# Nanobody mutations at the interface with a putative nisin-resistance protein

Target, a putative nisin-resistance protein from Lactobacillales: MHKKIYKSVIVDLRGNTGGDMAPMILGLSAILPDGKLFSYVDRNNDLEPVTLKSGELNSNISTIKISDNKKIKKVPIAILIDSNTGSSGELTALCFKGIPNVKFFGSDSTGYTSANQTVYLYDGSTLQITSAFVKDRTNKIYKNVPINPDVQTNNSKSSAIEWIKSQLK

Starting nanobody, numbered sequentially along its chain: QVQLAESGGGLVQPGGSLRLSCSASGGVTFKRYAGWYRQAPGKQRELVASIYNDGTVITNYADSVKGRFTISRDNVEKRVYLEMNNLKPEDTAVYYCNAIGIVFNYWGQGTQVTVSS

The predicted pose of the binder on its target:
């Protein structure tokens, strides 16, 4: 991990249509608080949390550990999203909901805020698991709905920079 | 952060019995799926027994353990069990508990079973 004094952070998730969730989230571990990031929720309101602790996600998600997991000091964090922010890009964005020094800029994300699971058993059979939805830190549940930014703008990076300047004065 | 813990392993003579237990914590349950797997030295991990729902409750056993082993679960206490009877030296292995959550797959750390004279 690079040791640097940060005055602010911009997390640009515009055009991030997804991919592998664990590297995305772990790459941001220095600016995410330890603890529950979000939960999957099923139709019975059972919860399955995704947690960050000491540079690791739940061991069932990833075996990757960030060895130098020093948190940076609390600074303004701007999250940029657009209509192409989807799937695990949306999950990465949702990890920042409810953090006081964070603000979202841009346009509504894609709305792929659910998970489906098919499990291949060792005997060659499959177990189909129904869709799960996502519950953020504020207890808001996303049932295939987009993330709405705090600031709707076509100029998300410029708006984020202006907000950051206002916070650093 | 470990969500599954096995217990009940040990050393037993051929023909003996053991009962393995696995407890779940941190929001993990066995109500969707629970499995017992084993790995002997120099071998790949293999399914021993599973219990899950597909319209009804389904149990599945490796041919080598049918009639000797029984899987069961207690969804209230969040435990799964493997009752092992008429144990043989070839049952010697580390036994692992497995659960499937809403999205994620969970494994325990394993408990050693040794069947020897």
């Amino acid at each position: 991990m690079h040791k640097k004094i940060y005055k602010s952070v911009i997390v640009d998730l515009r055009g991030n249509t997804g991919g592998d969730m664990a590297p995305m989230i772990l790459g941001l571990s220095a600016i995410l608080p330890d603890g529950k990031l979000f939960s999957y929720v099923d139709r019975n309101n059972d919860l399955e949390p995704v947690t960050l602790k000491s540079g690791e996600l739940n061991s069932n998600i990833s075996t990757i550990k960030i060895s130098d997991n020093k948190k940076i000091k609390k600074v303004p964090i701007a999250i940029l999203i657009d209509s192409n922010t989807g799937s695990s890009g949306e999950l990465t964005a949702l990890c920042f909901k409810g953090i006081p020094n964070v603000k979202f800029f841009g346009s509504d994300s894609t709305g792929y805020t659910s998970a489906n699971q098919t499990v291949y058993l060792y005997d060659g059979s499959t177990l189909q698991i129904t869709s799960a939805f996502v519950k953020d830190r504020t207890n808001k549940i996303y049932k295939n709905v987009p993330i709405n930014p705090d600031v709707q703008t076509n100029n998300s990076k410029s708006s984020a920079i202006e907000w950051i300047k206002s916070q650093l004065k | 952060q470990v969500q599954l813990a096995e217990s009940g392993g040990g050393l037993v003579q051929p023909g003996g019995s053991l009962r393995l237990s696995c407890s779940a914590s941190g929001g993990v349950t066995f109500k969707r799926y629970a499995g017992w797997y084993r790995q002997a030295p120099g071998k790949q991990r293999e399914l021993v027994a599973s219990i899950y729902n597909d319209g009804t409750v389904i149990t599945n056993y490796a041919d080598s353990v049918k009639g000797r082993f029984t899987i069961s679960r207690d969804n209230v206490e969040k435990r799964v069990y493997l009752e092992m009877n008429n144990l043989k030296p070839e049952d010697t292995a580390v036994y692992y508990c497995n659960a499937i959550g809403i999205v994620f797959n969970y494994w325990g750390q394993g408990t050693q079973v040794t069947v020897s004279s």

All structures and effects reported here were predicted by computation, not measured.

## CDR3 against the target's Tyr40 and Glu48

Step 1 introduced Ile100Val, Ile102Ser, Val103Gly and Phe104Tyr into the starting nanobody, the initial template. The modelled interface deteriorated sharply, and no reliable pose emerged. In the template, these CDR3 residues lay against target residues including Tyr40, Glu48 and Val119. Shortening three side chains probably removed too much nonpolar surface, although no single mutation could be blamed.

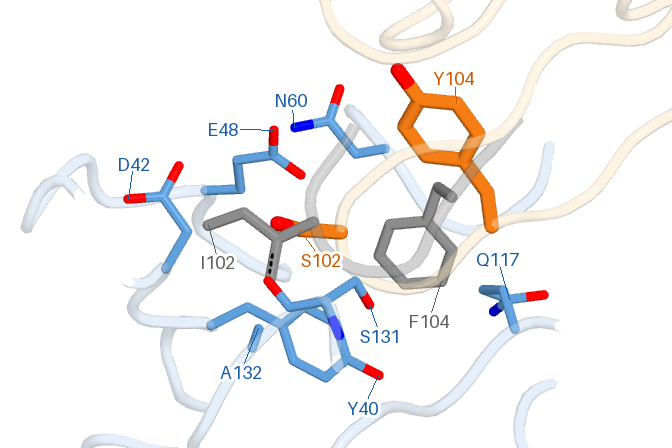
Ile102Ser and Phe104Tyr near target Tyr40, Asp42 and Glu48, with old side chains gray, new ones orange and target residues blue. In every panel, a dashed line is a polar contact in that particular model; the text follows the consensus of the predictions, so the two can differ.

Step 2 paired Val103Ile with Phe104Ala, and computed binding fell steeply. The variant could not be placed with confidence. The Phe104 ring had rested on target Tyr40, Glu48, Val50, Asn60 and Ile61, a surface that alanine is too small to cover.

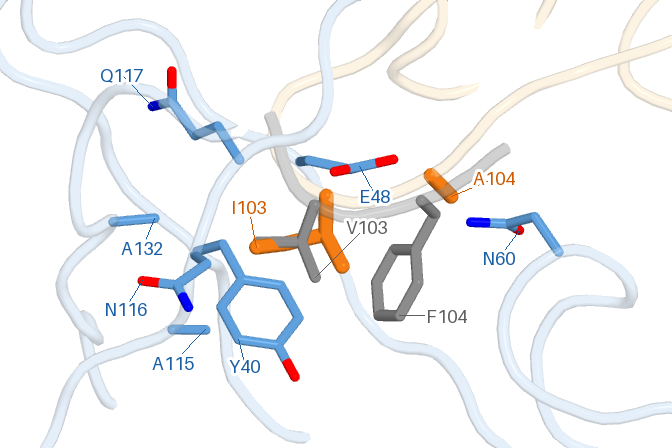
Val103Ile and Phe104Ala near target Tyr40, Glu48 and Asn60.

In step 3, Val103Ile alone left the ranking essentially unchanged and was not retained. Isoleucine kept valine's contacts and reached target Ala115 and Ala132, but the binder lost the Arg32 salt bridge to target Asp46 and the Ile102 contact with target Tyr40. This tolerance implicated Phe104Ala in the preceding loss.

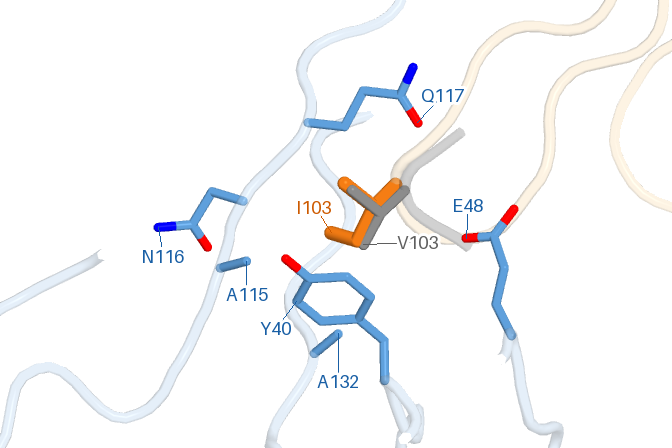
Val103Ile with target Tyr40, Ala115 and Ala132.

Step 4 combined Arg32Asp, Tyr52Asp, Asn53Arg and Val103Phe, a set strongly disfavored by the calculation. No dependable pose was found. Binder Arg32 had formed salt bridges with target Asp42 and Asp46, which would probably repel an aspartate. Losing the Tyr52 ring beside target Leu121, or crowding position 103, may also have contributed.

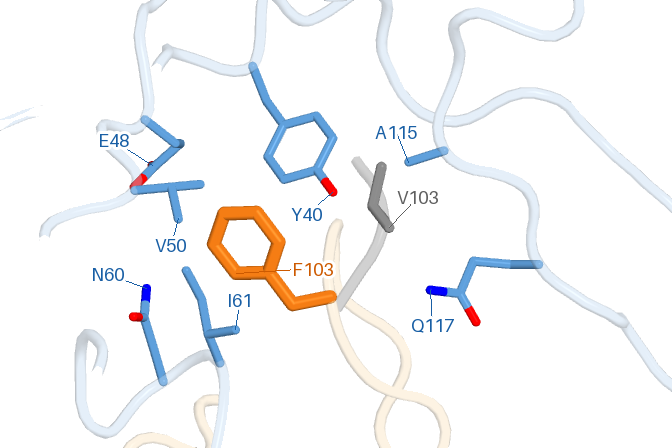
Val103Phe with target Tyr40, Glu48 and Gln117.

## Binder position 106 and the target's Glu48

With Tyr106Phe in step 5, the nanobody ranked lower. Tyr106 had hydrogen-bonded to target Glu48 while lying against it and target Asn60. Phenylalanine lacks only the hydroxyl, suggesting that this bond mattered, though the variant's pose was too uncertain to confirm it.

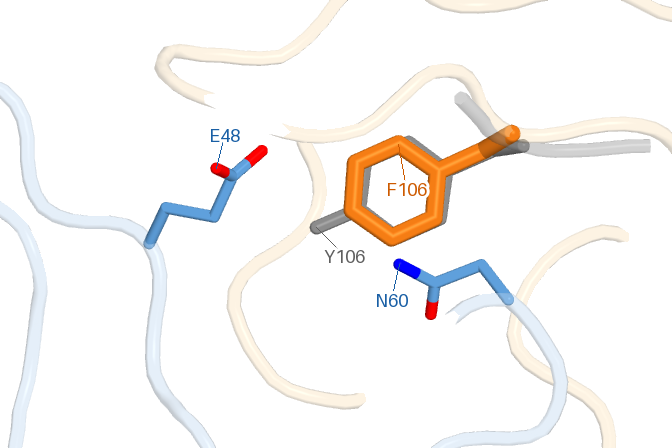
Tyr106Phe beside target Glu48 and Asn60.

Step 6, Tyr106Arg, was also expected to give a weaker binder, again without a trustworthy pose. Arginine could in principle pair with target Glu48, but its flexible chain apparently did not replace a ring holding a hydroxyl in position. The starting nanobody remained the template.

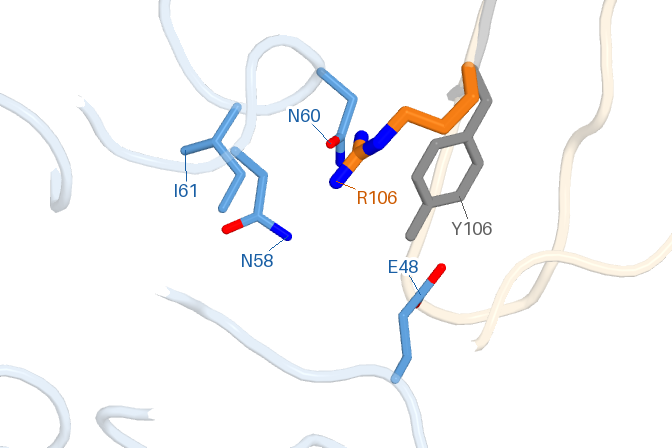
Tyr106Arg laid onto the earlier design's pose, near target Glu48 and Asn60.

## CDR1 and CDR3 along the target's acidic patch

Step 7 introduced Gly26Met and Gly101Arg. The modelled interface improved, and this variant became the template. Where Gly101 had only grazed the target, arginine formed a salt bridge with target Glu48 and a hydrogen bond to the backbone of target Leu47. Met26 made no stable contact, so Arg101 was the likelier contributor, although neither was tested alone.

The pose also shifted. Binder Lys31 and Arg32 lost their salt bridges, while Arg32 settled against target Thr130, and binder Tyr33 and Tyr52 against target Ile129.

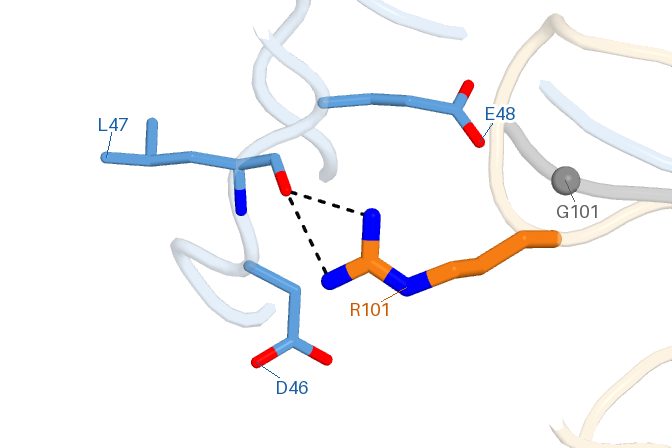
Gly101Arg with target Asp46, Leu47 and Glu48.

In step 8, Arg32Lys left computed binding about level, and the template was kept. Arginine had packed against target Ile129 and Thr130 but sat near the like charge of target Arg43. Lysine only brushed the first two, and weaker packing may have been offset by less repulsion.

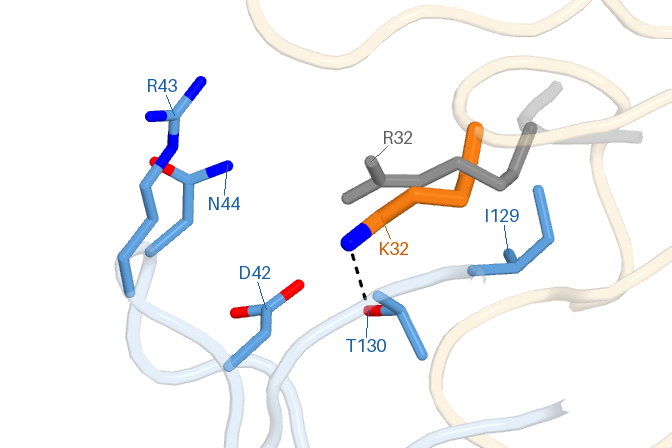
Arg32Lys near target Arg43, Ile129 and Thr130.

Step 9 applied Tyr106Phe to the new template, and computed binding went down. The hydrogen bond to target Glu48 disappeared, and the ring made only glancing contact with Glu48 and target Asn60. As in step 5, the hydroxyl appeared to matter, perhaps by holding the ring against the surface.

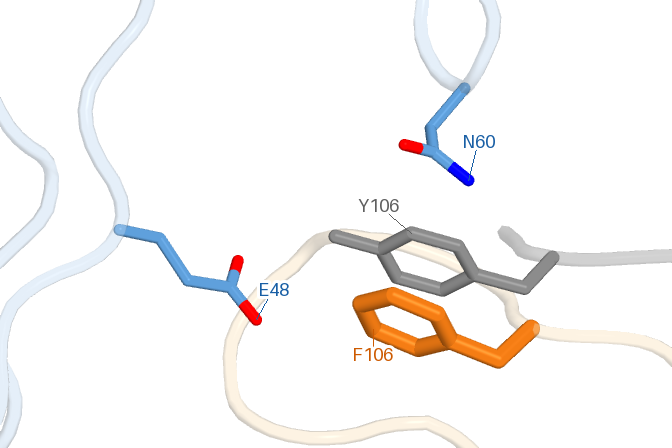
Tyr106Phe with target Glu48 and Asn60.

Arg101His and Ile102Lys, combined in step 10, ranked far lower and yielded no credible pose. Histidine is shorter than arginine and mostly uncharged, so it probably could not keep the bonds to target Leu47 and Glu48. Ile102 had lain against target Asp42, Asp46, Leu47 and Glu48, yet even these acidic surroundings did not rescue a variant with lysine there.

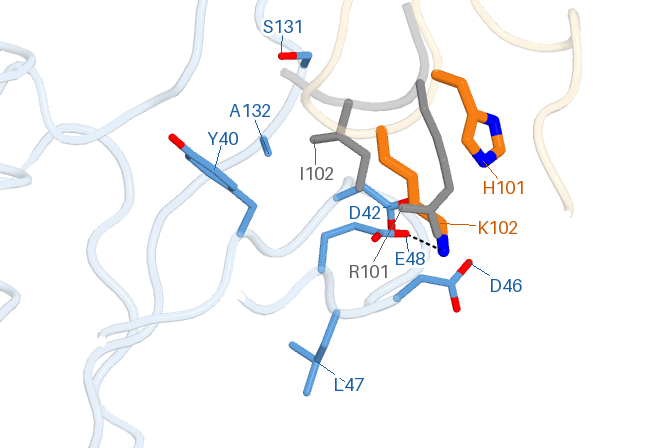
Arg101His and Ile102Lys near target Asp42, Asp46, Leu47 and Glu48.

Step 11 made Arg32Phe, Tyr52Glu, Arg101Lys and Ile102Met, which the calculation disfavored. Phe32 and Met102 both touched more of the target than their predecessors. However, Glu52 gave up target Leu127, Lys101 held no persistent contact, and binder Val103 lost its backbone bond to target Glu48. Positive charge alone thus seemed insufficient at position 101, though the accompanying mutations clouded the comparison.

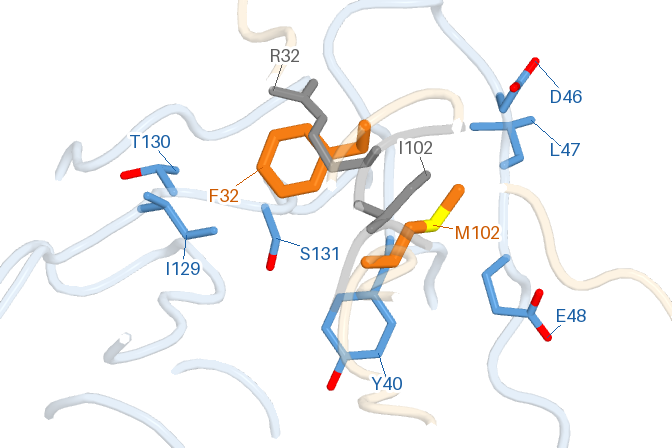
Arg32Phe and Ile102Met near target Tyr40, Asp46, Ile129 and Thr130.

## The target surface from Tyr40 to Ile129

Step 12 returned to Val103Ile. The variant was expected to be a stronger binder and became the template. Isoleucine preserved the packing on target Tyr40 and the backbone bonds to target Glu48 and Gln117, and extended to target Ala115, Asn116 and Ala132. Binder Arg32 also regained its salt bridge with target Asp42. The same mutation had been neutral in step 3, so its value probably depended on the pose adopted in step 7.

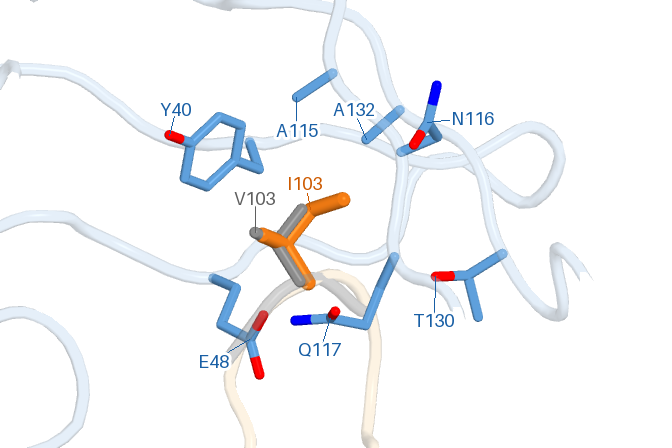
Val103Ile with target Tyr40, Ala115, Asn116 and Ala132.

After Ile100Tyr and Ile103Asn in step 13, computed binding dropped substantially and the pose was unresolved. Asparagine put a polar amide where Ile103 had met the target's Tyr40 ring and alanine methyl groups. Tyrosine may also have been too bulky where Ile100 had fitted against target Gln117 and Ile129.

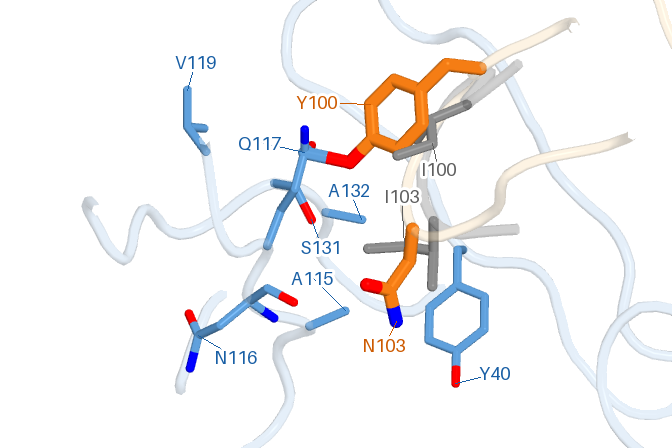
Ile100Tyr and Ile103Asn near target Tyr40, Ala115, Gln117 and Val119.

Step 14 combined Met26Gly, Tyr33Phe, Arg101Gly and Ile103Val, and the modelled interface deteriorated greatly. This amounted to the starting nanobody with Phe33. Gly101 lost the bond to target Leu47, Val103 no longer reached target Asn116 or Ala132, and Phe33 kept target Val119 but lost Ile129. Renewed salt bridges from binder Lys31 and Arg32 to target Asp46 did not compensate.

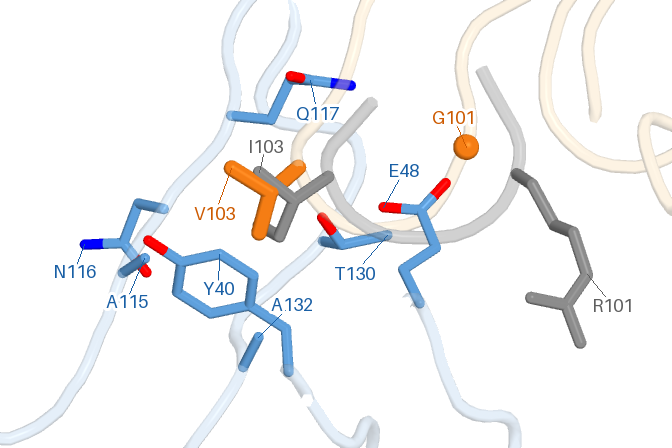
Arg101Gly and Ile103Val near target Tyr40, Glu48 and Ala132.

Step 15, Tyr52Ser with Arg101Ile, was predicted to give a much weaker binder. Serine lost tyrosine's contact with target Leu127. Isoleucine lay against target Glu48, but its side chain could not hydrogen-bond to the target's Leu47 backbone. The pose shifted, and binder Tyr33 left target Val119 and Ile129, suggesting that one or both replaced residues had helped orient the nanobody.

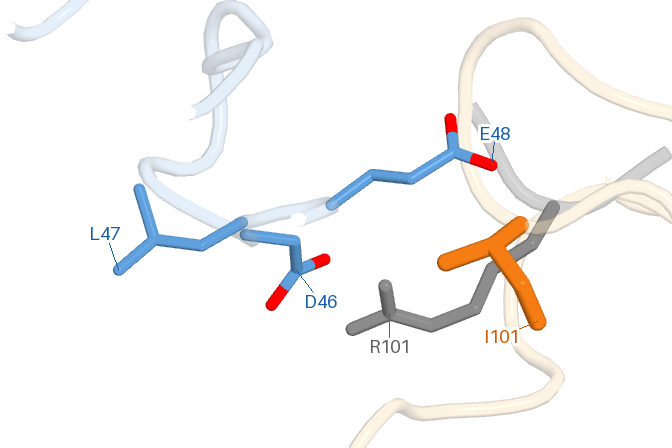
Arg101Ile with target Asp46, Leu47 and Glu48.

Step 16 introduced Arg32Lys, Asp54Thr, Ile58Lys and Phe104Tyr. The variant ranked higher and became the template. Lys32 bridged to target Asp46 as well as Asp42, without arginine's close approach to target Arg43. Thr54 packed against target Leu127 and Ile129, nonpolar residues that plausibly suit threonine better than aspartate, which had made no lasting contact. Tyr104 touched fewer residues than phenylalanine but added a hydrogen bond to target Tyr40. Lys58, like Ile58, had no regular partner. The gain could not be assigned to any one mutation.

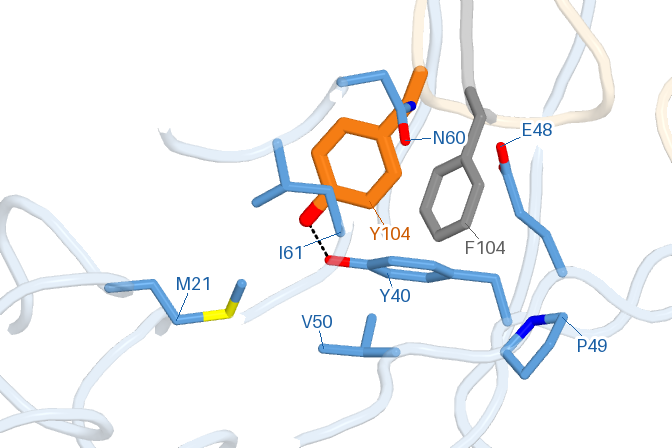
Phe104Tyr with target Tyr40, Glu48 and Ile61.

## The whole interface

The step 16 variant was the best overall, ranking far above the start with a confidently predicted interface. It carried Gly26Met, Arg32Lys, Asp54Thr, Ile58Lys, Gly101Arg, Val103Ile and Phe104Tyr.

Final nanobody: QVQLAESGGGLVQPGGSLRLSCSASMGVTFKKYAGWYRQAPGKQRELVASIYNTGTVKTNYADSVKGRFTISRDNVEKRVYLEMNNLKPEDTAVYYCNAIRIIYNYWGQGTQVTVSS

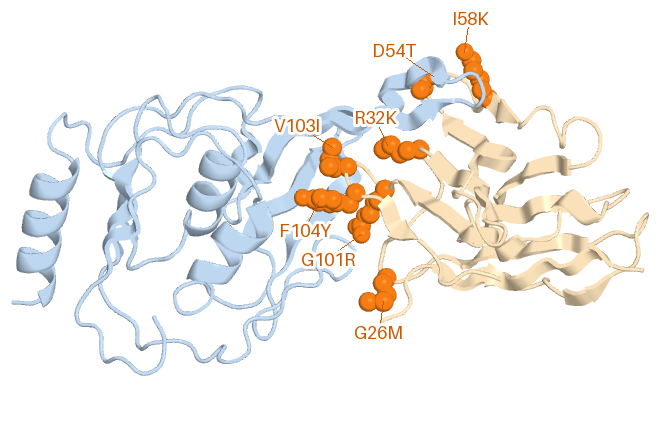
The final complex, with the target pale blue, the binder pale orange and side chains that differ from the start as orange spheres.

## What the target wants from a binder

The predictions favored a CDR3 whose backbone hydrogen-bonds to target Glu48 and Gln117, with closely fitted side chains. These were arginine at 101 to reach the target's Leu47 backbone, isoleucines at 100, 102 and 103, and an aromatic ring at 104 against target Tyr40 and Ile61. Single mutations gave the clearest evidence, supporting tyrosine at 106 for its bond to target Glu48 and, in the later template, isoleucine over valine at 103.

Outside CDR3, the favored designs placed lysine or arginine at 32, near target Asp42 and Asp46. Binder Tyr33, Tyr52 and Thr54 covered the nonpolar patch of target Val119, Leu121, Leu127 and Ile129, and framework residues lay against target Tyr122.

The calculations argued against phenylalanine or arginine at 106 and alanine at 104. They also disfavored combinations that replaced Arg101 or Tyr52, put an acid at 32, or made 102 or 103 small or polar, although these effects were not isolated.